A nanobody against a Deinococcus PqqD family protein

The target is a PqqD family protein from Deinococcus, or possibly one domain of it. Its binding site combines an exposed strand, the helices beside it and an acidic loop.

Target sequence: MNQKYEVNPDVLVTDLDDELALLDPHTSRMYTLNAVGRAIWQALRVGGKREDQLVQVVTQEFDVAASQAQADIRTLLGDLDREGLVRRV

Starting nanobody: QVQLVESGGGSVQAGGSLRLSCVASGDTFSIYAMGWFRQAPGKEREGVAALSTRSGTAYYADSVKGRFTVSLDNAKNTVYLQMNSLKPEDTALYYCAAKGSGFLVRLFDDSYDYWGQGTQVTVSA

The two are predicted to dock like this:
């Protein structure tokens, strides 16, 4: 059974070309997500997603092997969860 | 596998200007964010300015908005910090930093992967 994640709805988002700027209003911390991270965030924004669903999103949009996409997504979700930018559901 | 070298520091009177340079070398193609940090004696290192290398979008700490400008010369792999209207409280060791791993950057935090040695800026009253 795979864990699902969804974005923290309190995070303020500015869409900047091939990246996102994020602001957590509770901590006042600012972040950027690069092009791959932006695609993952946008997918999570639609609704809760598992890692395998996000792998499909990344491999359809970017020229990357599925195994590499899975490793990158796992790392990114860990970072986002640690920062409170996503929630486990 | 990325080396960062700062230059352009020095001494200047209040109200003056300096331009810092940071040259990146090595495996620079993966760098997607660069930033300037500073550390005054007895204080913690703080973020000053940051720049996306993809979009060129720049971000500034409130204390330097309108006075400092960050820019990128992609052909030279060099980021600049133009510092105008300098104040004594801008006195610090200034560091260049770069992010090349992962997909998320906390802009004004020590989460960057690569750091330069620093260049001293001293602003006298």
């Amino acid at each position: 059974m795979n864990q699902k994640y969804e974005v923290n709805p309190d995070v303020l988002v500015t869409d900047l070309d091939d990246e996102l700027a994020l602001l957590d209003p509770h901590t006042s911390r600012m972040y950027t997500l690069n092009a791959v991270g932006r695609a993952i965030w946008q997918a999570l924004r639609v609704g809760g997603k598992r890692e395998d669903q996000l792998v499909q999103v990344v491999t359809q949009e970017f020229d990357v092997a599925a195994s590499q996409a899975q490793a990158d997504i796992r790392t990114l979700l860990g970072d986002l969860d640690r920062e409170g930018l996503v929630r486990r559901v | 596998q990325v080396q960062l070298v700062e230059s352009g520091g020095g001494s200047v009177q209040a109200g003056g200007s300096l331009r810092l340079s940071c040259v990146a070398s090595g495996d620079t193609f993966s760098i997607y964010a660069m930033g300037w940090f500073r550390q005054a004696p007895g204080k913690e290192r703080e973020g000053v300015a940051a720049l996306s290398t993809r979009s060129g979008t720049a971000y500034y700490a409130d204390s330097v908005k309108g006075r400092f400008t960050v820019s990128l010369d992609n052909a030279k792999n060099t980021v600049y910090l133009q510092m105008n209207s300098l104040k004594p409280e801008d006195t610090a060791l200034y560091y260049c930093a770069a992010k090349g791993s992962g997909f998320l950057v906390r802009l004004f935090d020590d989460s960057y992967d690569y750091w330069g040695q620093g260049t001293q800026v001293t602003v006298s009253a």

All structures and outcomes here are computed predictions, not measurements. Residues are numbered sequentially along each chain, without an antibody numbering scheme.

In the starting model, the nanobody's CDR3 pairs backbone to backbone with target M30, T32 and N34, while its F103 and L104 lie against the helices. CDR2 meets target L16 and E19, and Y32 of CDR1 rests on target N34. Every swap below is in the nanobody, and each round is built on and compared with the best design so far.

Round 1 makes the swaps L104Q and L107I, and the predicted effect is strongly negative. L104 originally sits among target Y31, L33, D79, L80 and L85, and L107 lies along target M30, Y31 and T32. The variant cannot be placed reliably. A polar glutamine plausibly suits that largely hydrophobic pocket poorly, although the isoleucine may contribute.

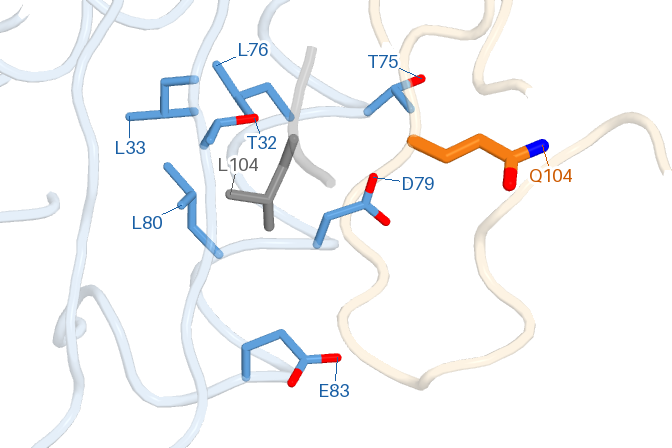
L104Q laid onto the earlier pose near target L33, L76 and L80, with the old side chain gray, the new one orange and target residues blue. Dashes in these pictures mark polar contacts in a single prediction; the text counts only contacts that most of the models share.

In round 2, T57N with G102S is predicted to improve binding. T57 leans on target L16, whereas the asparagine amide donates a hydrogen bond to target E19, and the nanobody's Y59 now covers L16. Position 102 only grazes target N34 before and after. The new hydrogen bond is a likely explanation, but the swaps are not separated. Both are carried forward.

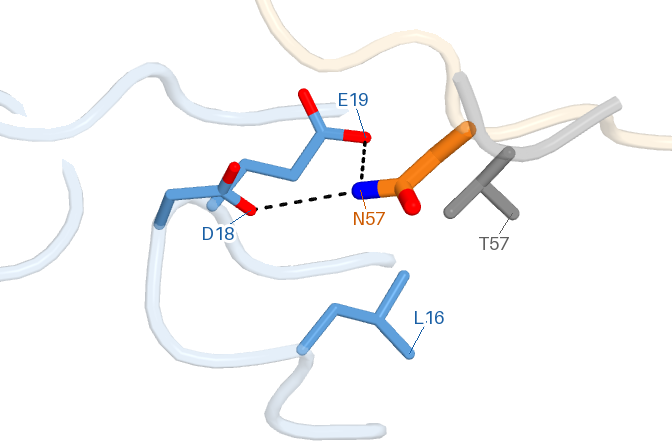
T57N beside target L16, D18 and E19.

Round 3 introduces N57Y, which ranks better. The tyrosine gives up the hydrogen bond to target E19 and spreads over target T14, L16 and A21. Its neighbour Y59 loses its own bond to E19 and its contacts with target L16 and T32. Burying nonpolar surface under the new ring apparently outweighs these losses, and Y57 joins the best design so far.

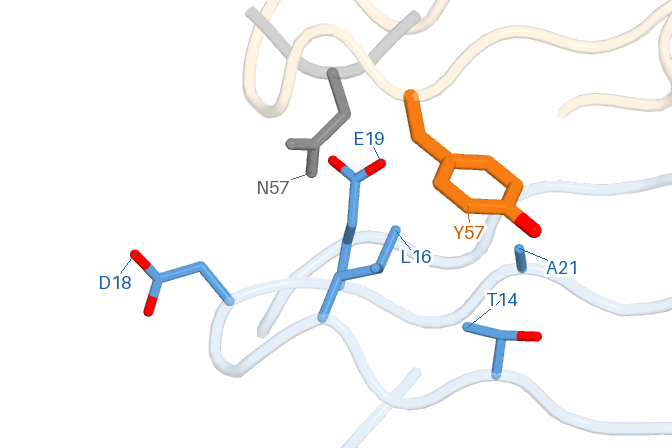
N57Y with target T14, L16, E19 and A21.

Round 4 combines S55M and Y59W, giving a much poorer predicted binder. Methionine lies across target L16, E19, L20 and A21 but cannot replace the serine's hydrogen bond to E19, and the nanobody's S52 loses its bond there too. Tryptophan leaves the tyrosine's place on target A21 and M30 and only brushes target S28. Either the lost polar partners or the displaced ring could be responsible.

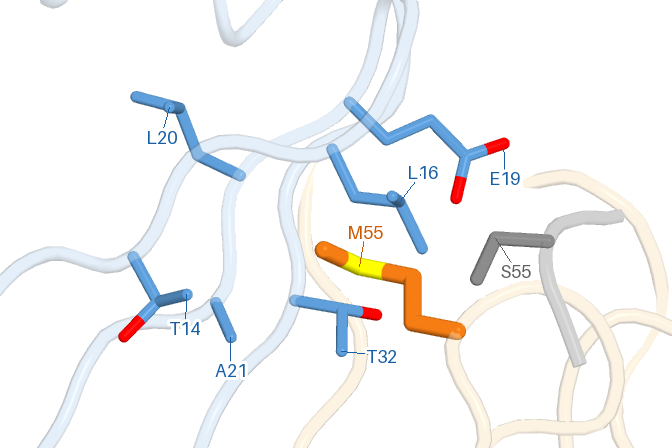
S55M among target L16, E19, L20 and A21.

Y57K, in round 5, is predicted to impair binding severely. The tyrosine's packing on target T14, L16 and A21 gives way to glancing contact with L16 and E19. Although lysine is positive and this loop is acidic, no salt bridge forms. It seems to supply neither tyrosine's coverage nor asparagine's hydrogen bond.

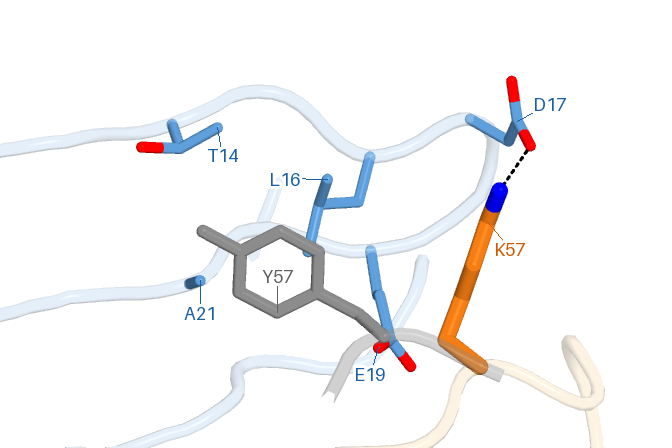
Y57K near target L16, D17 and E19.

Round 6 pairs V105F with R106F, and the variant ranks far worse. Beforehand, V105 pairs its backbone with target T32 and rests against it, while R106 lies on target R29 and Y31 and forms a salt bridge with target E83. No dependable complex emerges afterwards. The phenylalanines remove that charge pair and may also crowd the paired strand.

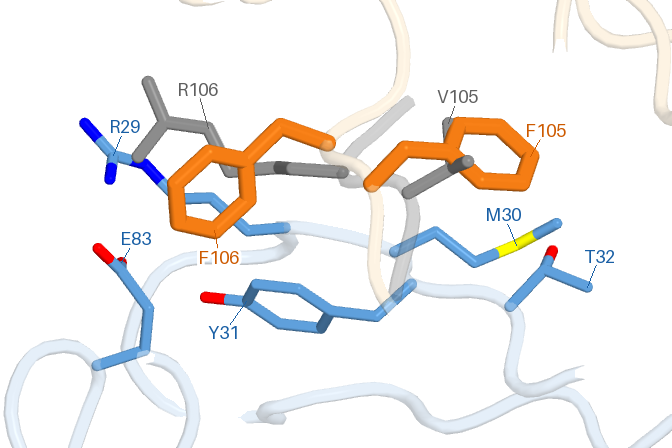
V105F and R106F with target R29, Y31, T32 and E83.

Round 7 tries V105H and R106K, which together are predicted to be highly deleterious. Lysine reproduces the arginine's contacts, including the salt bridge to target E83. Histidine keeps the backbone bond to target T32 but loses valine's packing, and the nanobody's Y57 slips off target T14 and A21. Preserving the charge is evidently not enough, though neither swap can be blamed alone.

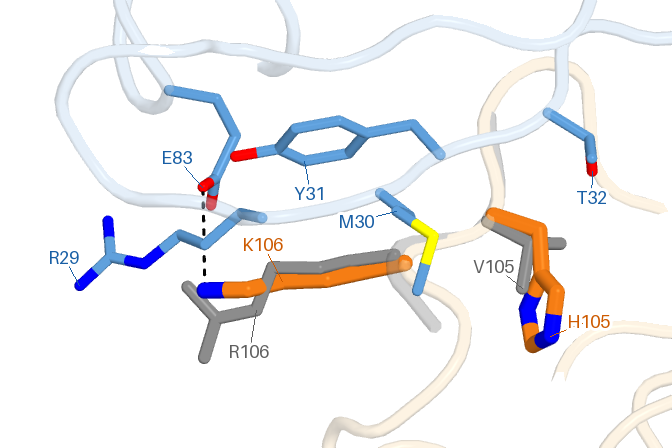
V105H and R106K beside target R29, Y31, T32 and E83.

Round 8 brings T53V and S111N, with a large negative predicted effect. Neither position touches the target consistently, before or after. Elsewhere, the nanobody's Y57 loses target T14 and A21, while its R54 reaches target D18. Direct contacts do not explain the result, and a change in loop shape is only a possibility.

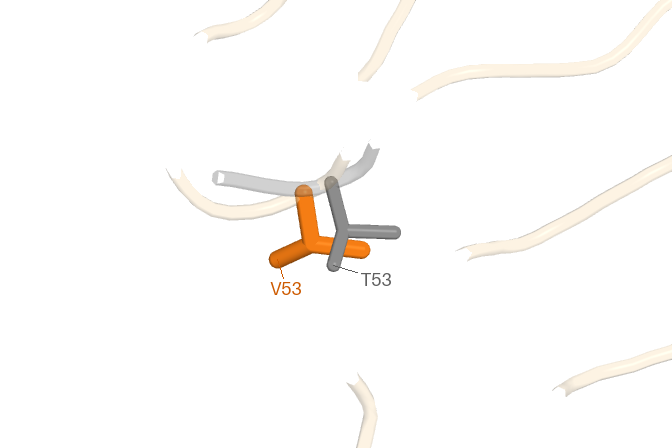
T53V, with no target residue close enough to be drawn.

In round 9, F103P is predicted to be neutral. Phenylalanine contacts target N34, V36, D72 and L76. Proline retains only the packing on L76, along with the backbone hydrogen bond to N34. The aromatic ring therefore seems less important than its reach suggests, or proline's rigidity compensates for it. With no gain, F103 stays.

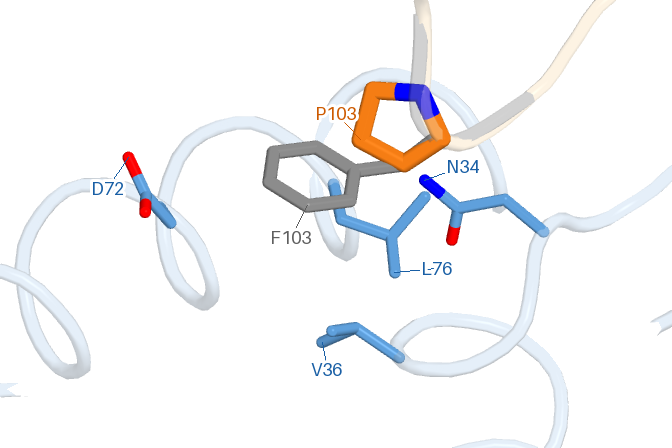
F103P with target N34, V36, D72 and L76.

Round 10 applies Y59D and S102E, and predicted binding is greatly impaired. Y59 had covered target A21 and M30, and S102 had only skimmed target N34. The new complex is too uncertain to interpret. Removing a ring from a nonpolar patch could hurt, as could adding negative charge against an already acidic target.

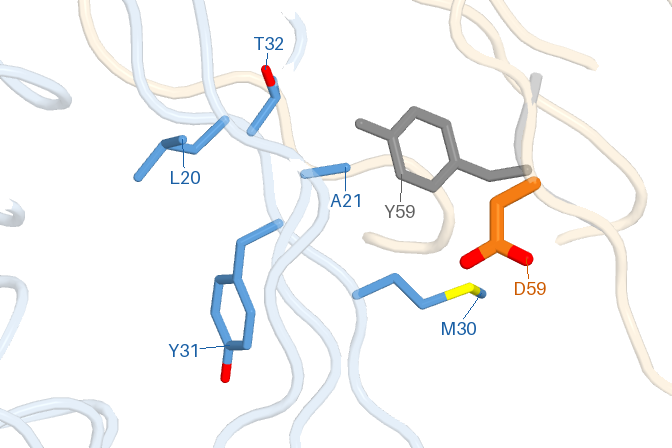
Y59D laid onto the earlier pose near target A21, M30 and T32.

Round 11 combines S52V with Y57N and yields a better predicted binder. Valine packs against target E19 where serine had hydrogen bonded to it. Asparagine gives up target T14 and A21, keeps contact with L16 and bonds to E19. The nanobody's Y59 recovers its own bond to E19 and its packing on target L16 and T32. This becomes the best design so far.

It differs from the round 2 design only by S52V, and it outranks the design that beat that one. Valine thus appears beneficial alongside N57, perhaps because it supplies packing while S55, N57 and Y59 satisfy the target's carboxylate.

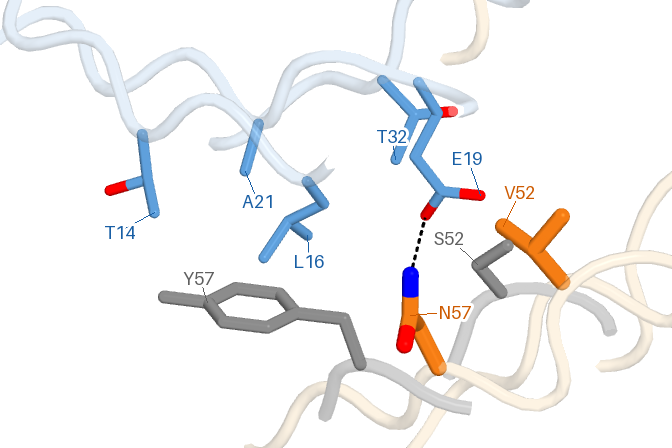
S52V and Y57N with target L16, E19, A21 and T32.

Round 12 makes the single swap V105G, which ranks far worse. The backbone bond to target T32 survives, but the nanobody's Y32 and F103 stop packing on target N34, and its L107 leaves target Y31. Valine has no steady side-chain contact at this stage, so its role is probably structural: beta-branched residues favor an extended strand, whereas glycine loosens it.

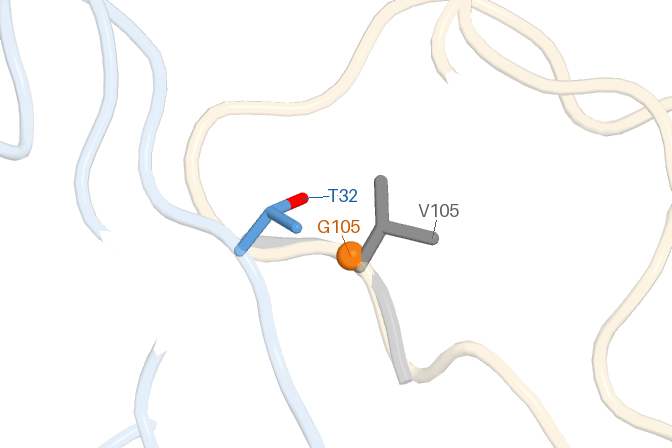
V105G opposite target T32.

In round 13, Y59M with L107V is predicted to be deleterious. Methionine keeps target M30 and T32 but loses L16, A21 and the hydrogen bond to E19. The shorter valine preserves the backbone bond to target M30 and the packing on M30 and Y31, yet no longer reaches T32. Both swaps thin the interface, and their shares of the loss are unknown.

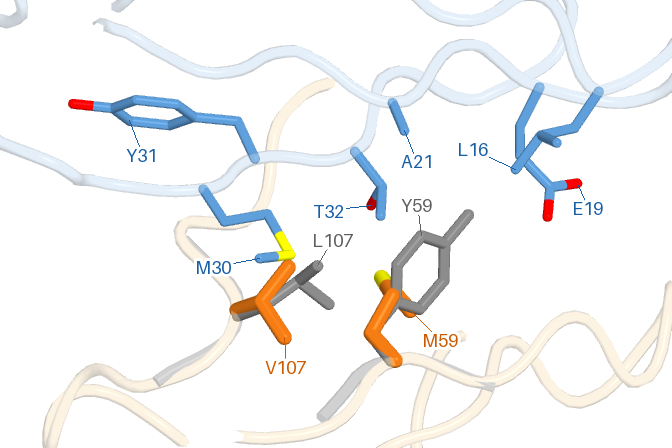
Y59M and L107V with target L16, E19, M30 and T32.

Round 14 joins Y32L and Y59W, producing a far poorer predicted binder. In the parent, the nanobody's Y32 hydrogen bonds to target T32 and rests on target N34, while Y59 links target E19 to the strand. The variant has no trustworthy binding geometry. Both tyrosine hydroxyls are gone and tryptophan may fit badly, but it has never been tried alone.

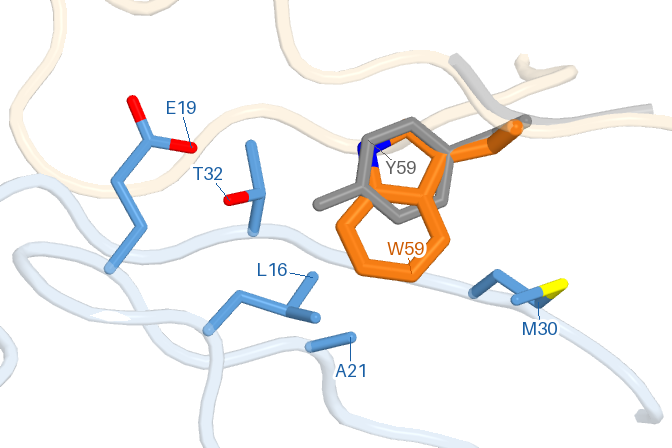
Y59W near target L16, E19, A21 and M30.

For V105R, in round 15, the predicted effect is sharply negative. Valine had held its backbone against target T32, and with arginine the model finds no convincing placement. Taken with the glycine, histidine and phenylalanine variants, this suggests a need for a compact, strand-favoring residue, though only glycine and arginine were tested singly.

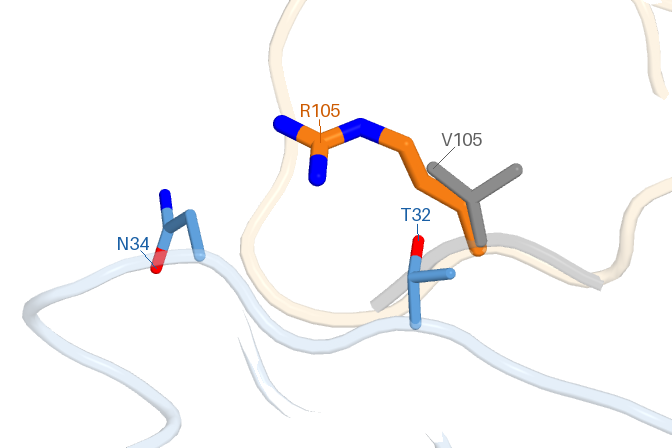
V105R beside target T32 and N34.

Round 16 makes the swap V52I, and the design ranks about the same. Isoleucine keeps the packing on target E19 and extends to target T32. There seems to be room for the extra carbon but no reward for it, so valine stays.

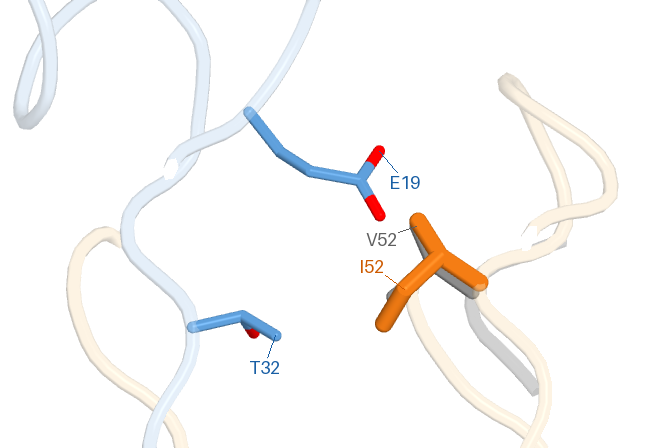
V52I with target E19 and T32.

The best design overall is that of round 11, carrying S52V, T57N and G102S. It ranks far better than the start, and its interface is predicted with confidence.

Final nanobody: QVQLVESGGGSVQAGGSLRLSCVASGDTFSIYAMGWFRQAPGKEREGVAALVTRSGNAYYADSVKGRFTVSLDNAKNTVYLQMNSLKPEDTALYYCAAKGSSFLVRLFDDSYDYWGQGTQVTVSA

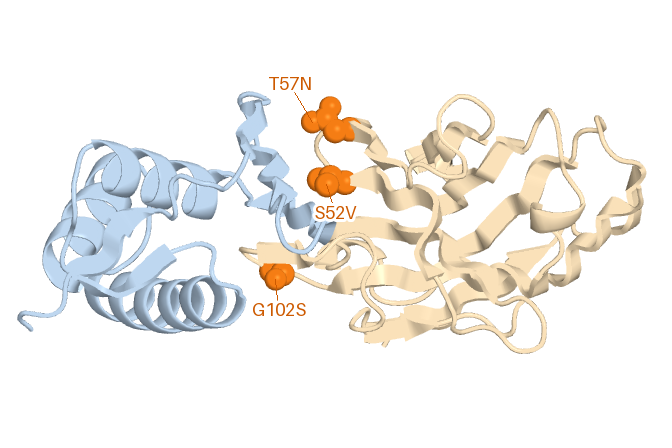
The final complex, with the target pale blue, the nanobody pale orange and side chains that differ from the start as orange spheres.

For this target, the predictions favor a CDR3 whose backbone at 103, 105 and 107 pairs with target N34, T32 and M30. Valine at 105 is the clearest side-chain preference, while 103 accepts phenylalanine or proline. The best design also keeps L104 in the hydrophobic pocket, R106 against target E83, L107 along the strand and Y32 by target N34, although these were changed only in pairs.

In CDR2, the predictions favor valine or isoleucine at 52, with S55, N57 and Y59 as neutral hydrogen-bond donors around target E19 and the ring of Y59 over target L16, A21 and M30. Tyrosine at 57 is a useful alternative when 52 is serine. They argue against glycine or arginine at 105 and lysine at 57 and, less conclusively, against a polar residue at 104, replacing Y59, added negative charge, or assuming that loop residues outside the interface are free to change.